# Remodelling a nanobody interface on an archaeal DUF5611 protein

The surface covered by this nanobody is built mainly from helices, with strands and a loop alongside. It belongs to the target, an archaeal DUF5611 domain-containing protein, and offers a mixture of aromatic, aliphatic, polar and positively charged side chains to the nanobody's three binding loops, CDR1, CDR2 and CDR3.

Target sequence: MREYPIKKNHRIDDEMLHSLMKEIFGNVSREGDFLVSSYGSLDVIRVKFSGKNLLVETSSNNKKELYQETISRYNNFIERATGYSAKERKKLLTKI

Starting nanobody: QVQLQESGGGLVQPGGSLRLSCAASGLTVSTYNMGWFRQAPGKEREFVAMILSLGGIIDYADSVKGRFTISRDNGKNTVYLQMDSLKPEDTAVYYCAANEDDDKLLYSPSNVGSWGQGTQVTVSS

The predicted pose of the binder on its target:
């Protein structure tokens, strides 16, 4: 499970998150507090809000030929859901 | 400045085990694609294992699958390679590798952004 900070002033609610997951991964469903999708090399992408963060759980398969496109889609999802690019997130976590 | 420092190499008999460590500074192992390569004498560096920043996706070279396990400890900012059932053909210098670009997989040395100095693993009877 991994937490992603949501950028201050980035507006995202449950309906927007649902629509985004459907747009990017092509499917979305509800399981309790989680929104759940699958795409490419990820059999499970489970997402919920946690305070000012996005909690994401993933489960992968062994389809190596799909890794590159899956990673690109997933990173796009996280960027659009949180308002931070991958590069920006790394700067937030690197203190040295 | 990114620094990767490997340790844990050594001489071991066939069937033995070693655990390599890669202590990182200047990056956070949880947010970078991290991996291990190895180079046997007279050969090119070859992919051994990687652990992606994405959800902890892990992959191995076919020659080590089932025998080697990559992991990370975010609290110590360290990546590990547990090597079990070692064979003479595993003899090599093992290098820790990292890439800042999340979209570049660590299957090829050309995709590596930062290398460690290497640690020698020798498997000999």
């Amino acid at each position: 499970m991994r937490e992603y900070p949501i950028k201050k002033n980035h507006r995202i609610d449950d309906e927007m998150l649902h629509s985004l997951m459907k747009e990017i991964f092509g499917n979305v469903s509800r399981e309790g507090d989680f929104l759940v999708s699958s795409y490419g090399s990820l059999d499970v992408i489970r997402v919920k809000f946690s305070g000012k963060n996005l909690l994401v759980e993933t489960s992968s398969n062994n389809k190596k030929e799909l890794y590159q496109e899956t990673i690109s889609r997933y990173n796009n999802f996280i960027e659009r859901a949180t308002g931070y690019s991958a590069k920006e997130r790394k700067k937030l976590l690197t203190k040295i | 400045q990114v620094q990767l420092q490997e340790s844990g190499g050594g001489l071991v008999q066939p069937g033995g085990s070693l655990r390599l460590s890669c202590a990182a500074s200047g990056l956070t192992v949880s947010t970078y694609n991290m991996g291990w390569f190895r180079q046997a004498p007279g050969k090119e560096r070859e992919f051994v294992a990687m652990i992606l920043s994405l959800g902890g996706i892990i992959d191995y070279a076919d020659s080590v699958k089932g025998r080697f396990t990559i992991s990370r400890d975010n609290g110590k900012n360290t990546v590990y390679l547990q090597m079990d059932s070692l064979k003479p053909e595993d003899t090599a210098v093992y290098y820790c590798a990292a890439n800042e670009d999340d979209d570049k997989l660590l299957y090829s040395p050309s995709n590596v952004g930062s290398w460690g100095q290497g640690t020698q693993v020798t498997v000999s009877s």

Residues are numbered sequentially along each chain, without an antibody numbering scheme. All structures and effects on binding come from computational prediction, and none is measured. Each mutant carries one replacement in the nanobody and is compared with the parent sequence, meaning the best design up to that point.

## D59K

Asp59 in CDR2 lies against the target's Lys64 and forms a salt bridge with it. With lysine here, the nanobody is a poorer predicted binder. No reliable binding arrangement emerges, probably because an attractive charge pair becomes a repulsive one.

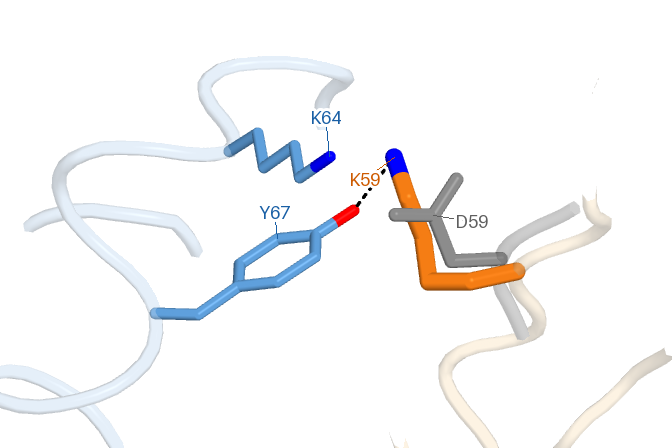
D59K is shown near Lys64 and Tyr67, with the old side chain gray, the new one orange and target residues blue. Here and below, any dashes link polar atoms that lie close in one sampled model; the text goes by what most predictions agree on, which may be fewer bonds.

## T31N

Thr31 in CDR1 rests against the target's Leu93. Replacing it with asparagine leaves predicted binding about the same, so threonine stays. Asn31 gives up the leucine contact and hydrogen-bonds to the target's Arg2, apparently an even exchange.

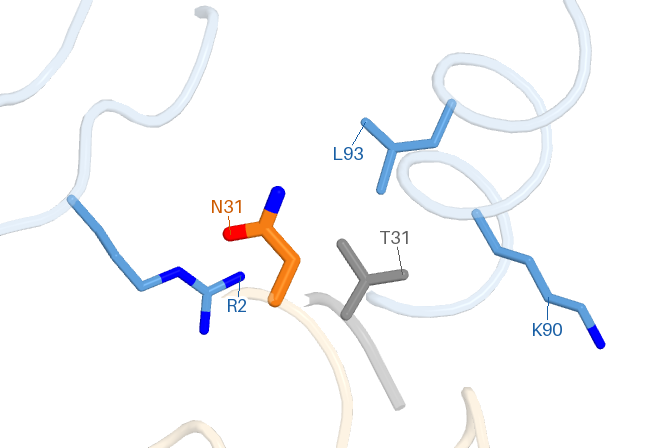
T31N is shown with the target's Arg2, Lys90 and Leu93.

## S53Q

Ser53 in CDR2 only grazes the target's Arg2. Glutamine in its place is predicted to stabilize the complex, and this mutant becomes the parent sequence. The longer side chain hydrogen-bonds to Arg2, suggesting that serine lacks the reach. In CDR3, Asp102 also gains a backbone hydrogen bond to the target's Asn75, and Leu105 meets the target's Tyr67.

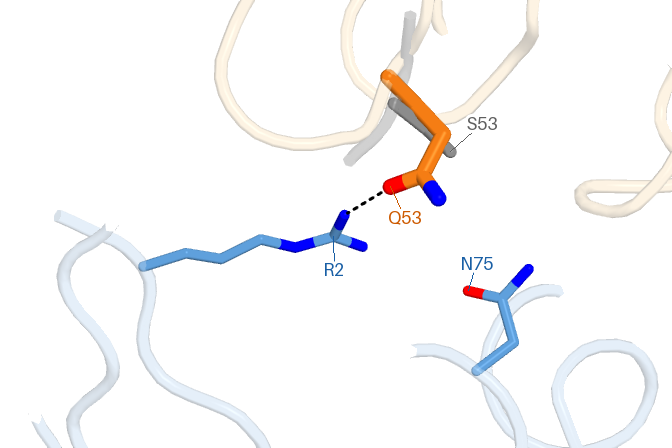
S53Q is shown with the target's Arg2 and Asn75.

## D103E

Asp103 in CDR3 makes a hydrogen bond to the target's Asn75 and a backbone hydrogen bond to its Gln68. Lengthening it to glutamate gives a poorer predicted binder. Glu103 bonds to the target's Ser72 instead. The nanobody's Gln53 loses Arg2, Leu105 loses Gln68, and Asp102 trades its backbone bond to Asn75 for a side-chain bond. In this parent sequence, the extra length seems to unsettle the surrounding contacts.

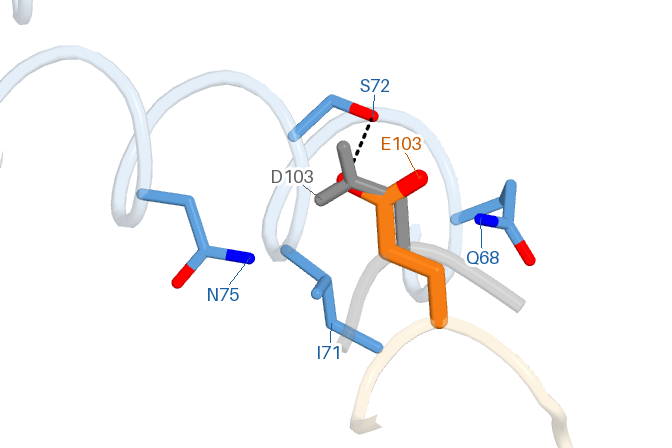
D103E is shown with the target's Gln68, Ile71, Ser72 and Asn75.

## D103S

The same aspartate, linked to the target's Gln68 and Asn75, is now shortened to serine. This replacement is predicted to destabilize the complex. Ser103 keeps the backbone bond to Gln68 but misses Asn75. The nanobody's Tyr32 loses the target's Lys90, Gln53 loses Arg2, and Asp102 loses its backbone bond to Asn75. Aspartate appears to have the length that suits this particular arrangement.

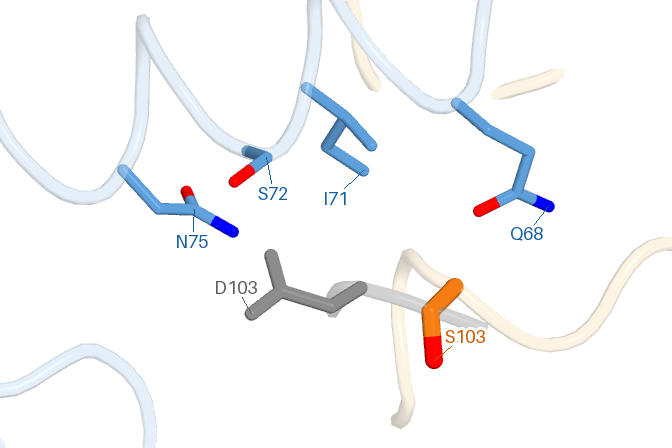
D103S is shown with the target's Gln68, Ile71, Ser72 and Asn75.

## D102Y

Asp102 in CDR3 forms a salt bridge with the target's Lys90, in addition to its backbone bond to Asn75. The tyrosine mutant is a far poorer predicted binder and cannot be placed on the target with confidence. Lost charge pairing and added bulk may both contribute.

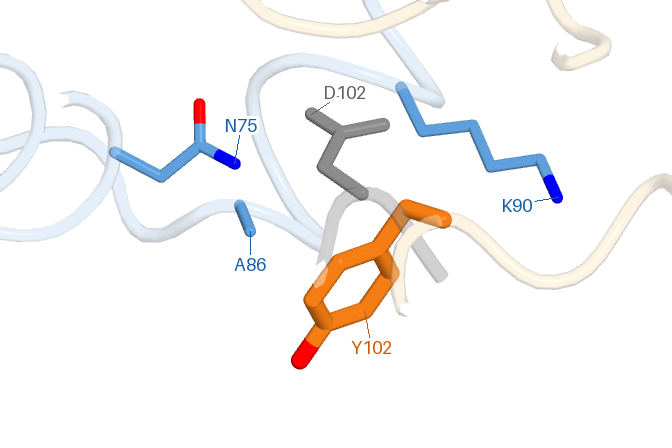
D102Y is shown with the target's Asn75, Ala86 and Lys90.

## D59N

Asp59 now touches the target's Tyr67 as well as pairing with Lys64. Asparagine, similar in shape but neutral, is predicted to destabilize the complex greatly. The nanobody's position again becomes uncertain. Because the size hardly changes, the missing negative charge is the likely cause.

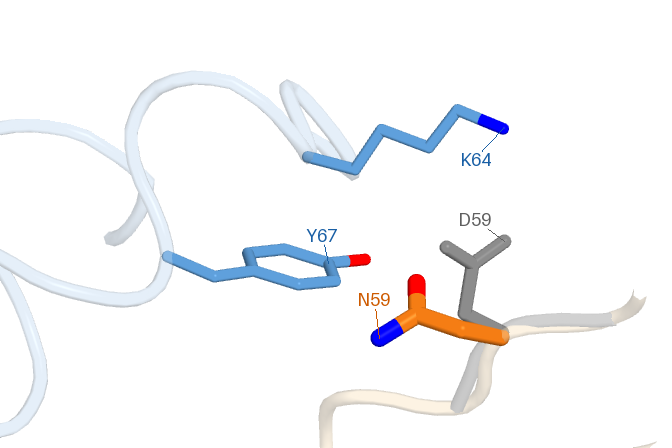
D59N is overlaid on the parent sequence's pose, near the target's Lys64 and Tyr67.

## L54N

Leu54 in CDR2 contacts a hydrophobic patch formed by the target's Leu42, Ile71 and Tyr74. Asparagine makes little difference to predicted binding and is not adopted. Asn54 retains only Tyr74, but new backbone hydrogen bonds, from the nanobody's Gln53 to Arg2 and its Tyr60 to Lys64, may offset the loss.

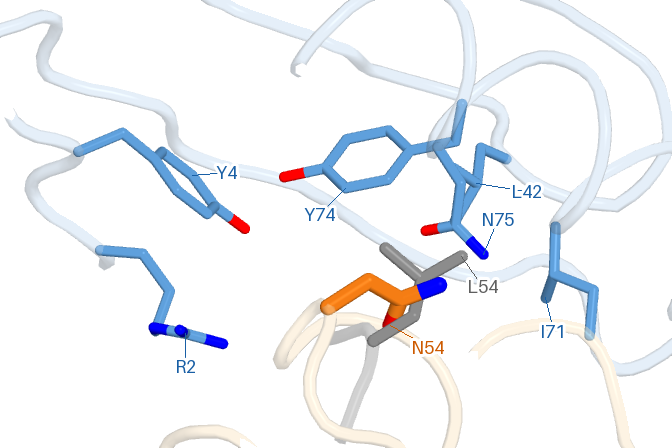
L54N is shown with target residues including Leu42, Ile71 and Tyr74.

## L105W

Leu105 in CDR3 nestles against the target's Tyr67, Gln68 and Ile71. Substituting tryptophan produces a much poorer predicted binder. No dependable pose is found, which suggests that the large, rigid ring does not fit where leucine meets the helix.

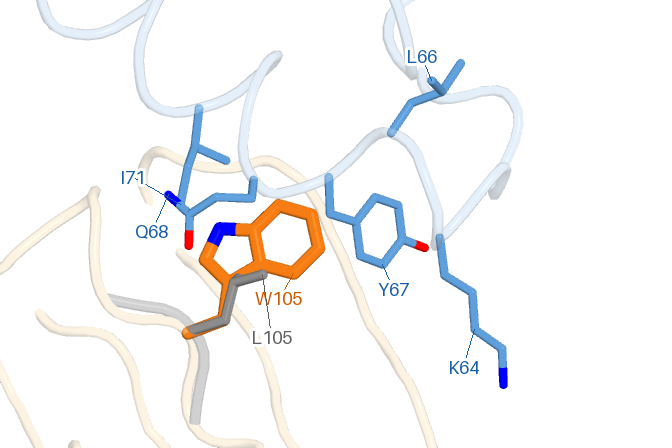
L105W is overlaid on the parent sequence's pose, near target residues including Tyr67, Gln68 and Ile71.

## T28F

Thr28 in CDR1 makes only glancing contact with the target's Leu93. A phenylalanine here is predicted to destabilize the complex. The ring does settle against Leu93, so the contacts do not explain the decline.

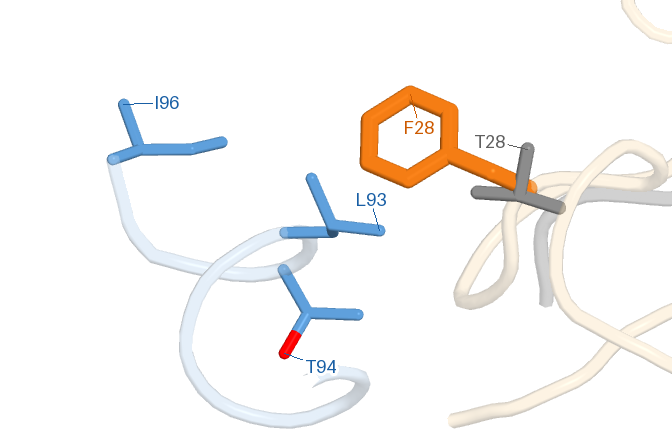
T28F is shown with the target's Leu93, Thr94 and Ile96.

## G55F

Gly55 in CDR2 has no side chain and just brushes the target's Thr58. Introducing phenylalanine yields a better predicted binder, and the replacement joins S53Q in the parent sequence. The ring contacts the target's Leu42, Thr58, Ile71 and Tyr74, and covering this largely nonpolar patch probably supplies the gain.

The nanobody also shifts on the target. Its Gln53 now holds Arg2 through a backbone bond instead of a side-chain bond, and Asp102 gains a hydrogen bond to Asn75. Its Tyr32 and Met50 lose contact with Lys90 and Tyr67, respectively.

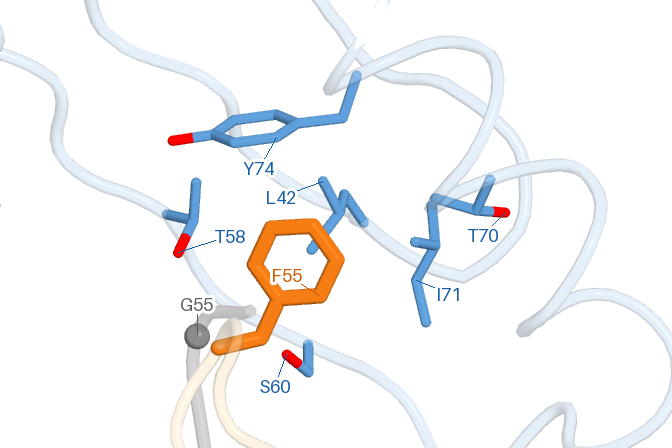
G55F is shown with target residues including Leu42, Thr58, Ile71 and Tyr74.

## Y107F

Tyr107 in CDR3 lightly touches the target's Lys64 and Tyr67. Removing its hydroxyl to give phenylalanine makes the nanobody a poorer predicted binder. Phe107 contacts both residues more fully, leaving no evident explanation at the interface.

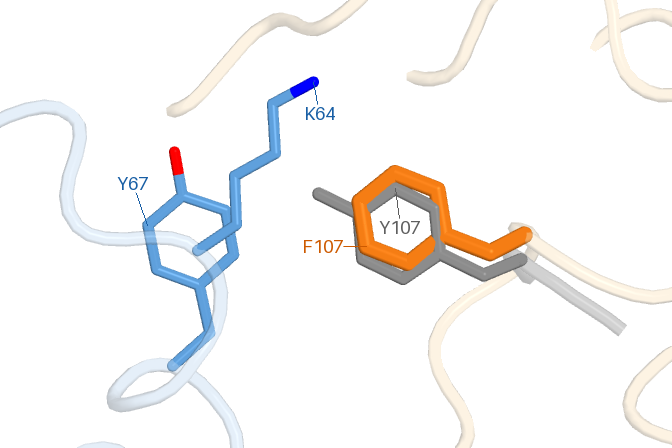
Y107F is shown with the target's Lys64 and Tyr67.

## D103E in the Phe55 background

In the shifted pose, Asp103 only skims the target's Gln68, Ile71 and Ser72. This time glutamate is roughly neutral for predicted binding, and aspartate is retained. Glu103 lies against Ser72 and hydrogen-bonds to it. The earlier penalty may be absent because Asp103 now has fewer interactions to lose. The effect of a replacement can thus depend on its parent sequence.

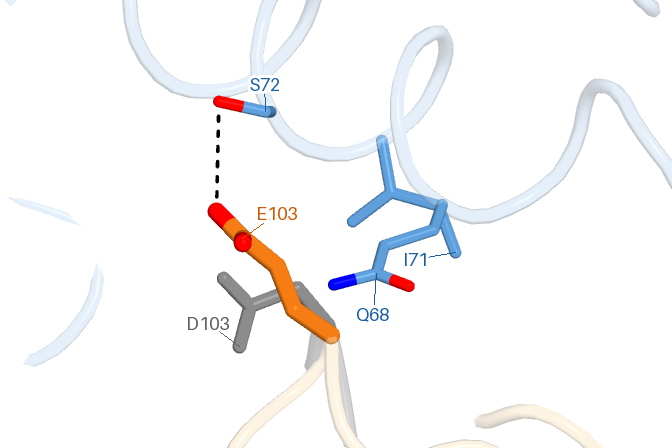
D103E is shown in the Phe55 background with the target's Gln68, Ile71 and Ser72.

## T31W

Thr31 now makes a backbone hydrogen bond to the target's Lys90 while touching Leu93. Tryptophan is predicted to destabilize the complex severely. Trp31 contacts the target's Tyr4 and Leu93, but the Lys90 bond disappears. The nanobody's Leu54 loses Ile71, and Asp102 loses a hydrogen bond to Asn75. New backbone bonds from its Ser30 to Arg2 and Asp103 to Gln68, and renewed contact between Tyr32 and Lys90, evidently do not compensate. Since asparagine was tolerated earlier, bulk is the likely problem.

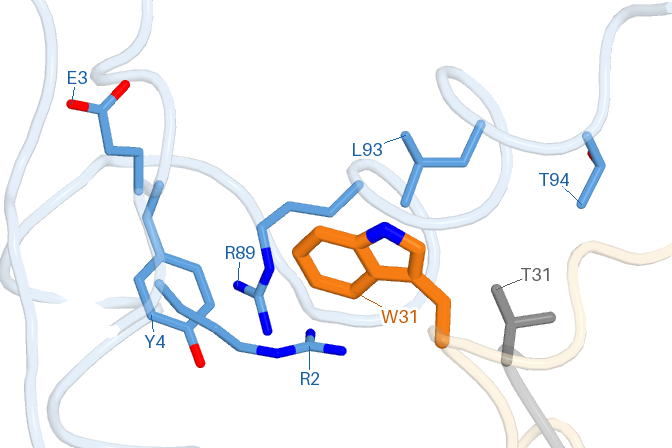
T31W is shown with target residues including Arg2, Tyr4 and Leu93.

## S108D

Ser108 in CDR3 has no persistent contact with the target. The aspartate mutant is a better predicted binder and becomes the parent sequence. Asp108 makes no lasting contact either, so direct interactions cannot account for the gain. An effect on loop shape or a longer-range attraction to the target's positive charges is possible.

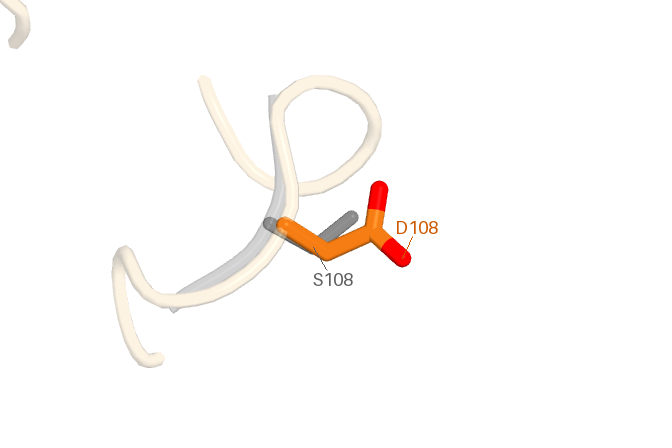
S108D is shown alone, with no target residue close enough to draw.

## Q53Y

Gln53 holds the target's Arg2 through a backbone hydrogen bond. Changing it to tyrosine is predicted to stabilize the complex, and the replacement is carried forward. Tyr53 keeps that bond, adds a side-chain bond to Arg2, and lies against both Arg2 and the target's Lys90. Aromatic rings pair well with long, positively charged side chains, which may explain the improvement.

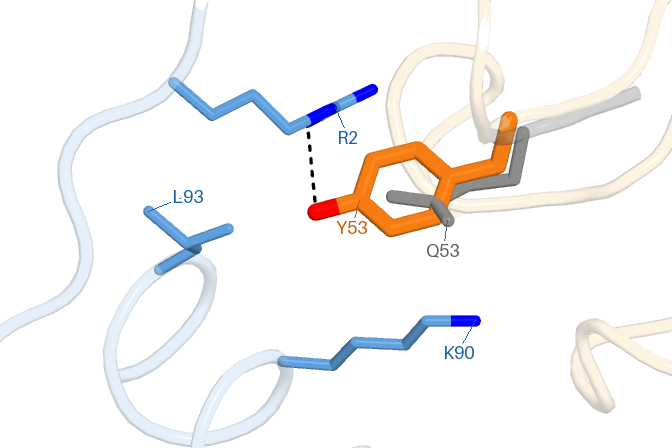
Q53Y is shown with the target's Arg2, Lys90 and Leu93.

## Y53F

Tyr53 hydrogen-bonds to the target's Arg2 and rests against Arg2 and Lys90. With phenylalanine, predicted binding is essentially unchanged, so tyrosine remains. Phe53 loses the side-chain bond but keeps the other interactions and adds the target's Leu93. The ring therefore seems to matter more than the hydroxyl.

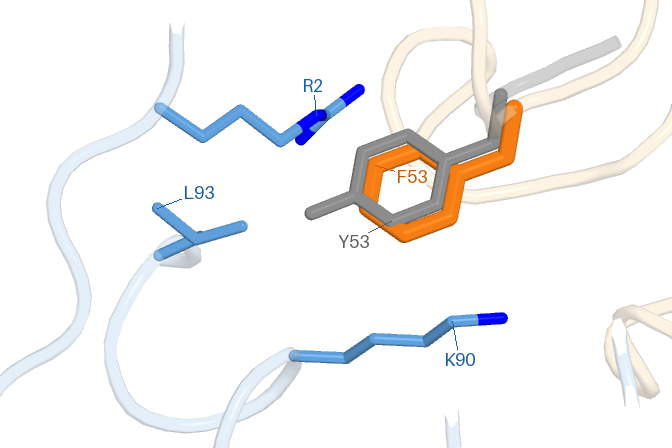
Y53F is shown with the target's Arg2, Lys90 and Leu93.

## I57T

Ile57 in CDR2 leans on the target's Tyr67. Threonine neither stabilizes nor destabilizes the modelled complex appreciably, and the parent sequence stands. Thr57 still touches Tyr67, suggesting that a smaller branched side chain is sufficient.

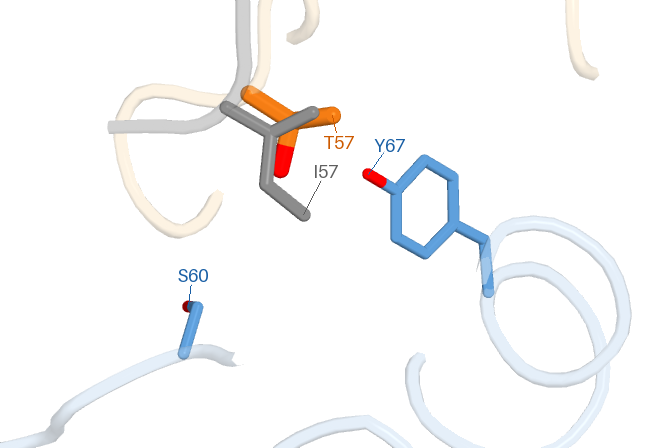
I57T is shown with the target's Ser60 and Tyr67.

## D59H

Asp59 still lies against the target's Lys64 and forms its salt bridge. With histidine, the nanobody is a far poorer predicted binder. His59 keeps touching Lys64 but makes no salt bridge. As with lysine and asparagine, the result points to a need for negative charge.

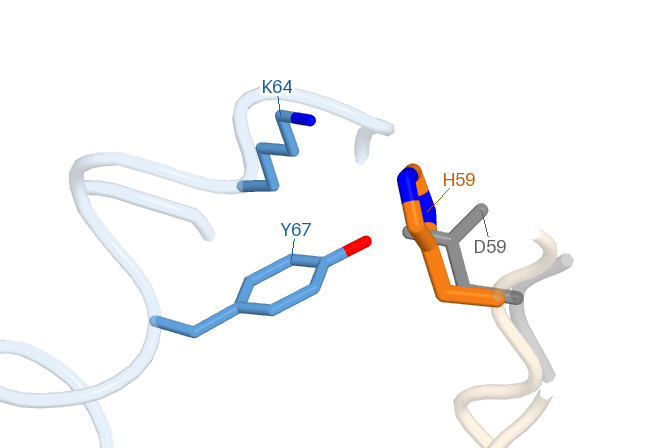
D59H is shown with the target's Lys64 and Tyr67.

## The design carrying S53Y/G55F/S108D

The best design is S53Y/G55F/S108D, with Tyr53 reached by way of glutamine. It is a far better predicted binder than the starting nanobody, and its interface is modelled with confidence.

Final nanobody: QVQLQESGGGLVQPGGSLRLSCAASGLTVSTYNMGWFRQAPGKEREFVAMILYLFGIIDYADSVKGRFTISRDNGKNTVYLQMDSLKPEDTAVYYCAANEDDDKLLYDPSNVGSWGQGTQVTVSS

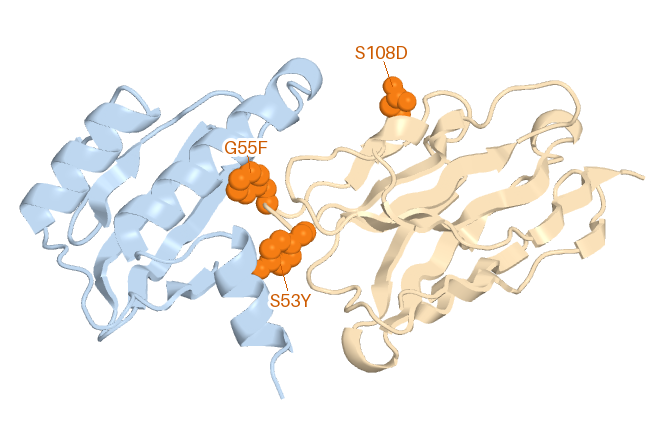
The final complex is shown with the target pale blue, the nanobody pale orange and the side chains that differ from the start as orange spheres.

## What this target wants from a binder

The predictions favor acidic partners for the target's Lys64 and Lys90, supplied by the nanobody's Asp59 and Asp102. Between these salt bridges, they favor phenylalanine at nanobody position 55 to cover the target's Leu42, Thr58, Ile71 and Tyr74. They also favor an aromatic ring at position 53, either tyrosine or phenylalanine, against the target's Arg2 and Lys90.

Leucine suits nanobody position 105, beside the target's Tyr67 and Gln68, and a modest side chain suits position 31. Aspartate is favored at 108 for reasons the contacts do not reveal. Position 57 tolerates threonine, and 54 tolerates asparagine, though that mutant predates Phe55. At 103, aspartate is the safer choice, with glutamate matching it only after the pose shifts.

The predictions disfavor removing either salt bridge, placing tryptophan at 31 or 105, and placing phenylalanine at 28 or 107. Aromatic replacements help at particular sites on this surface, but added contact alone does not make a better predicted binder.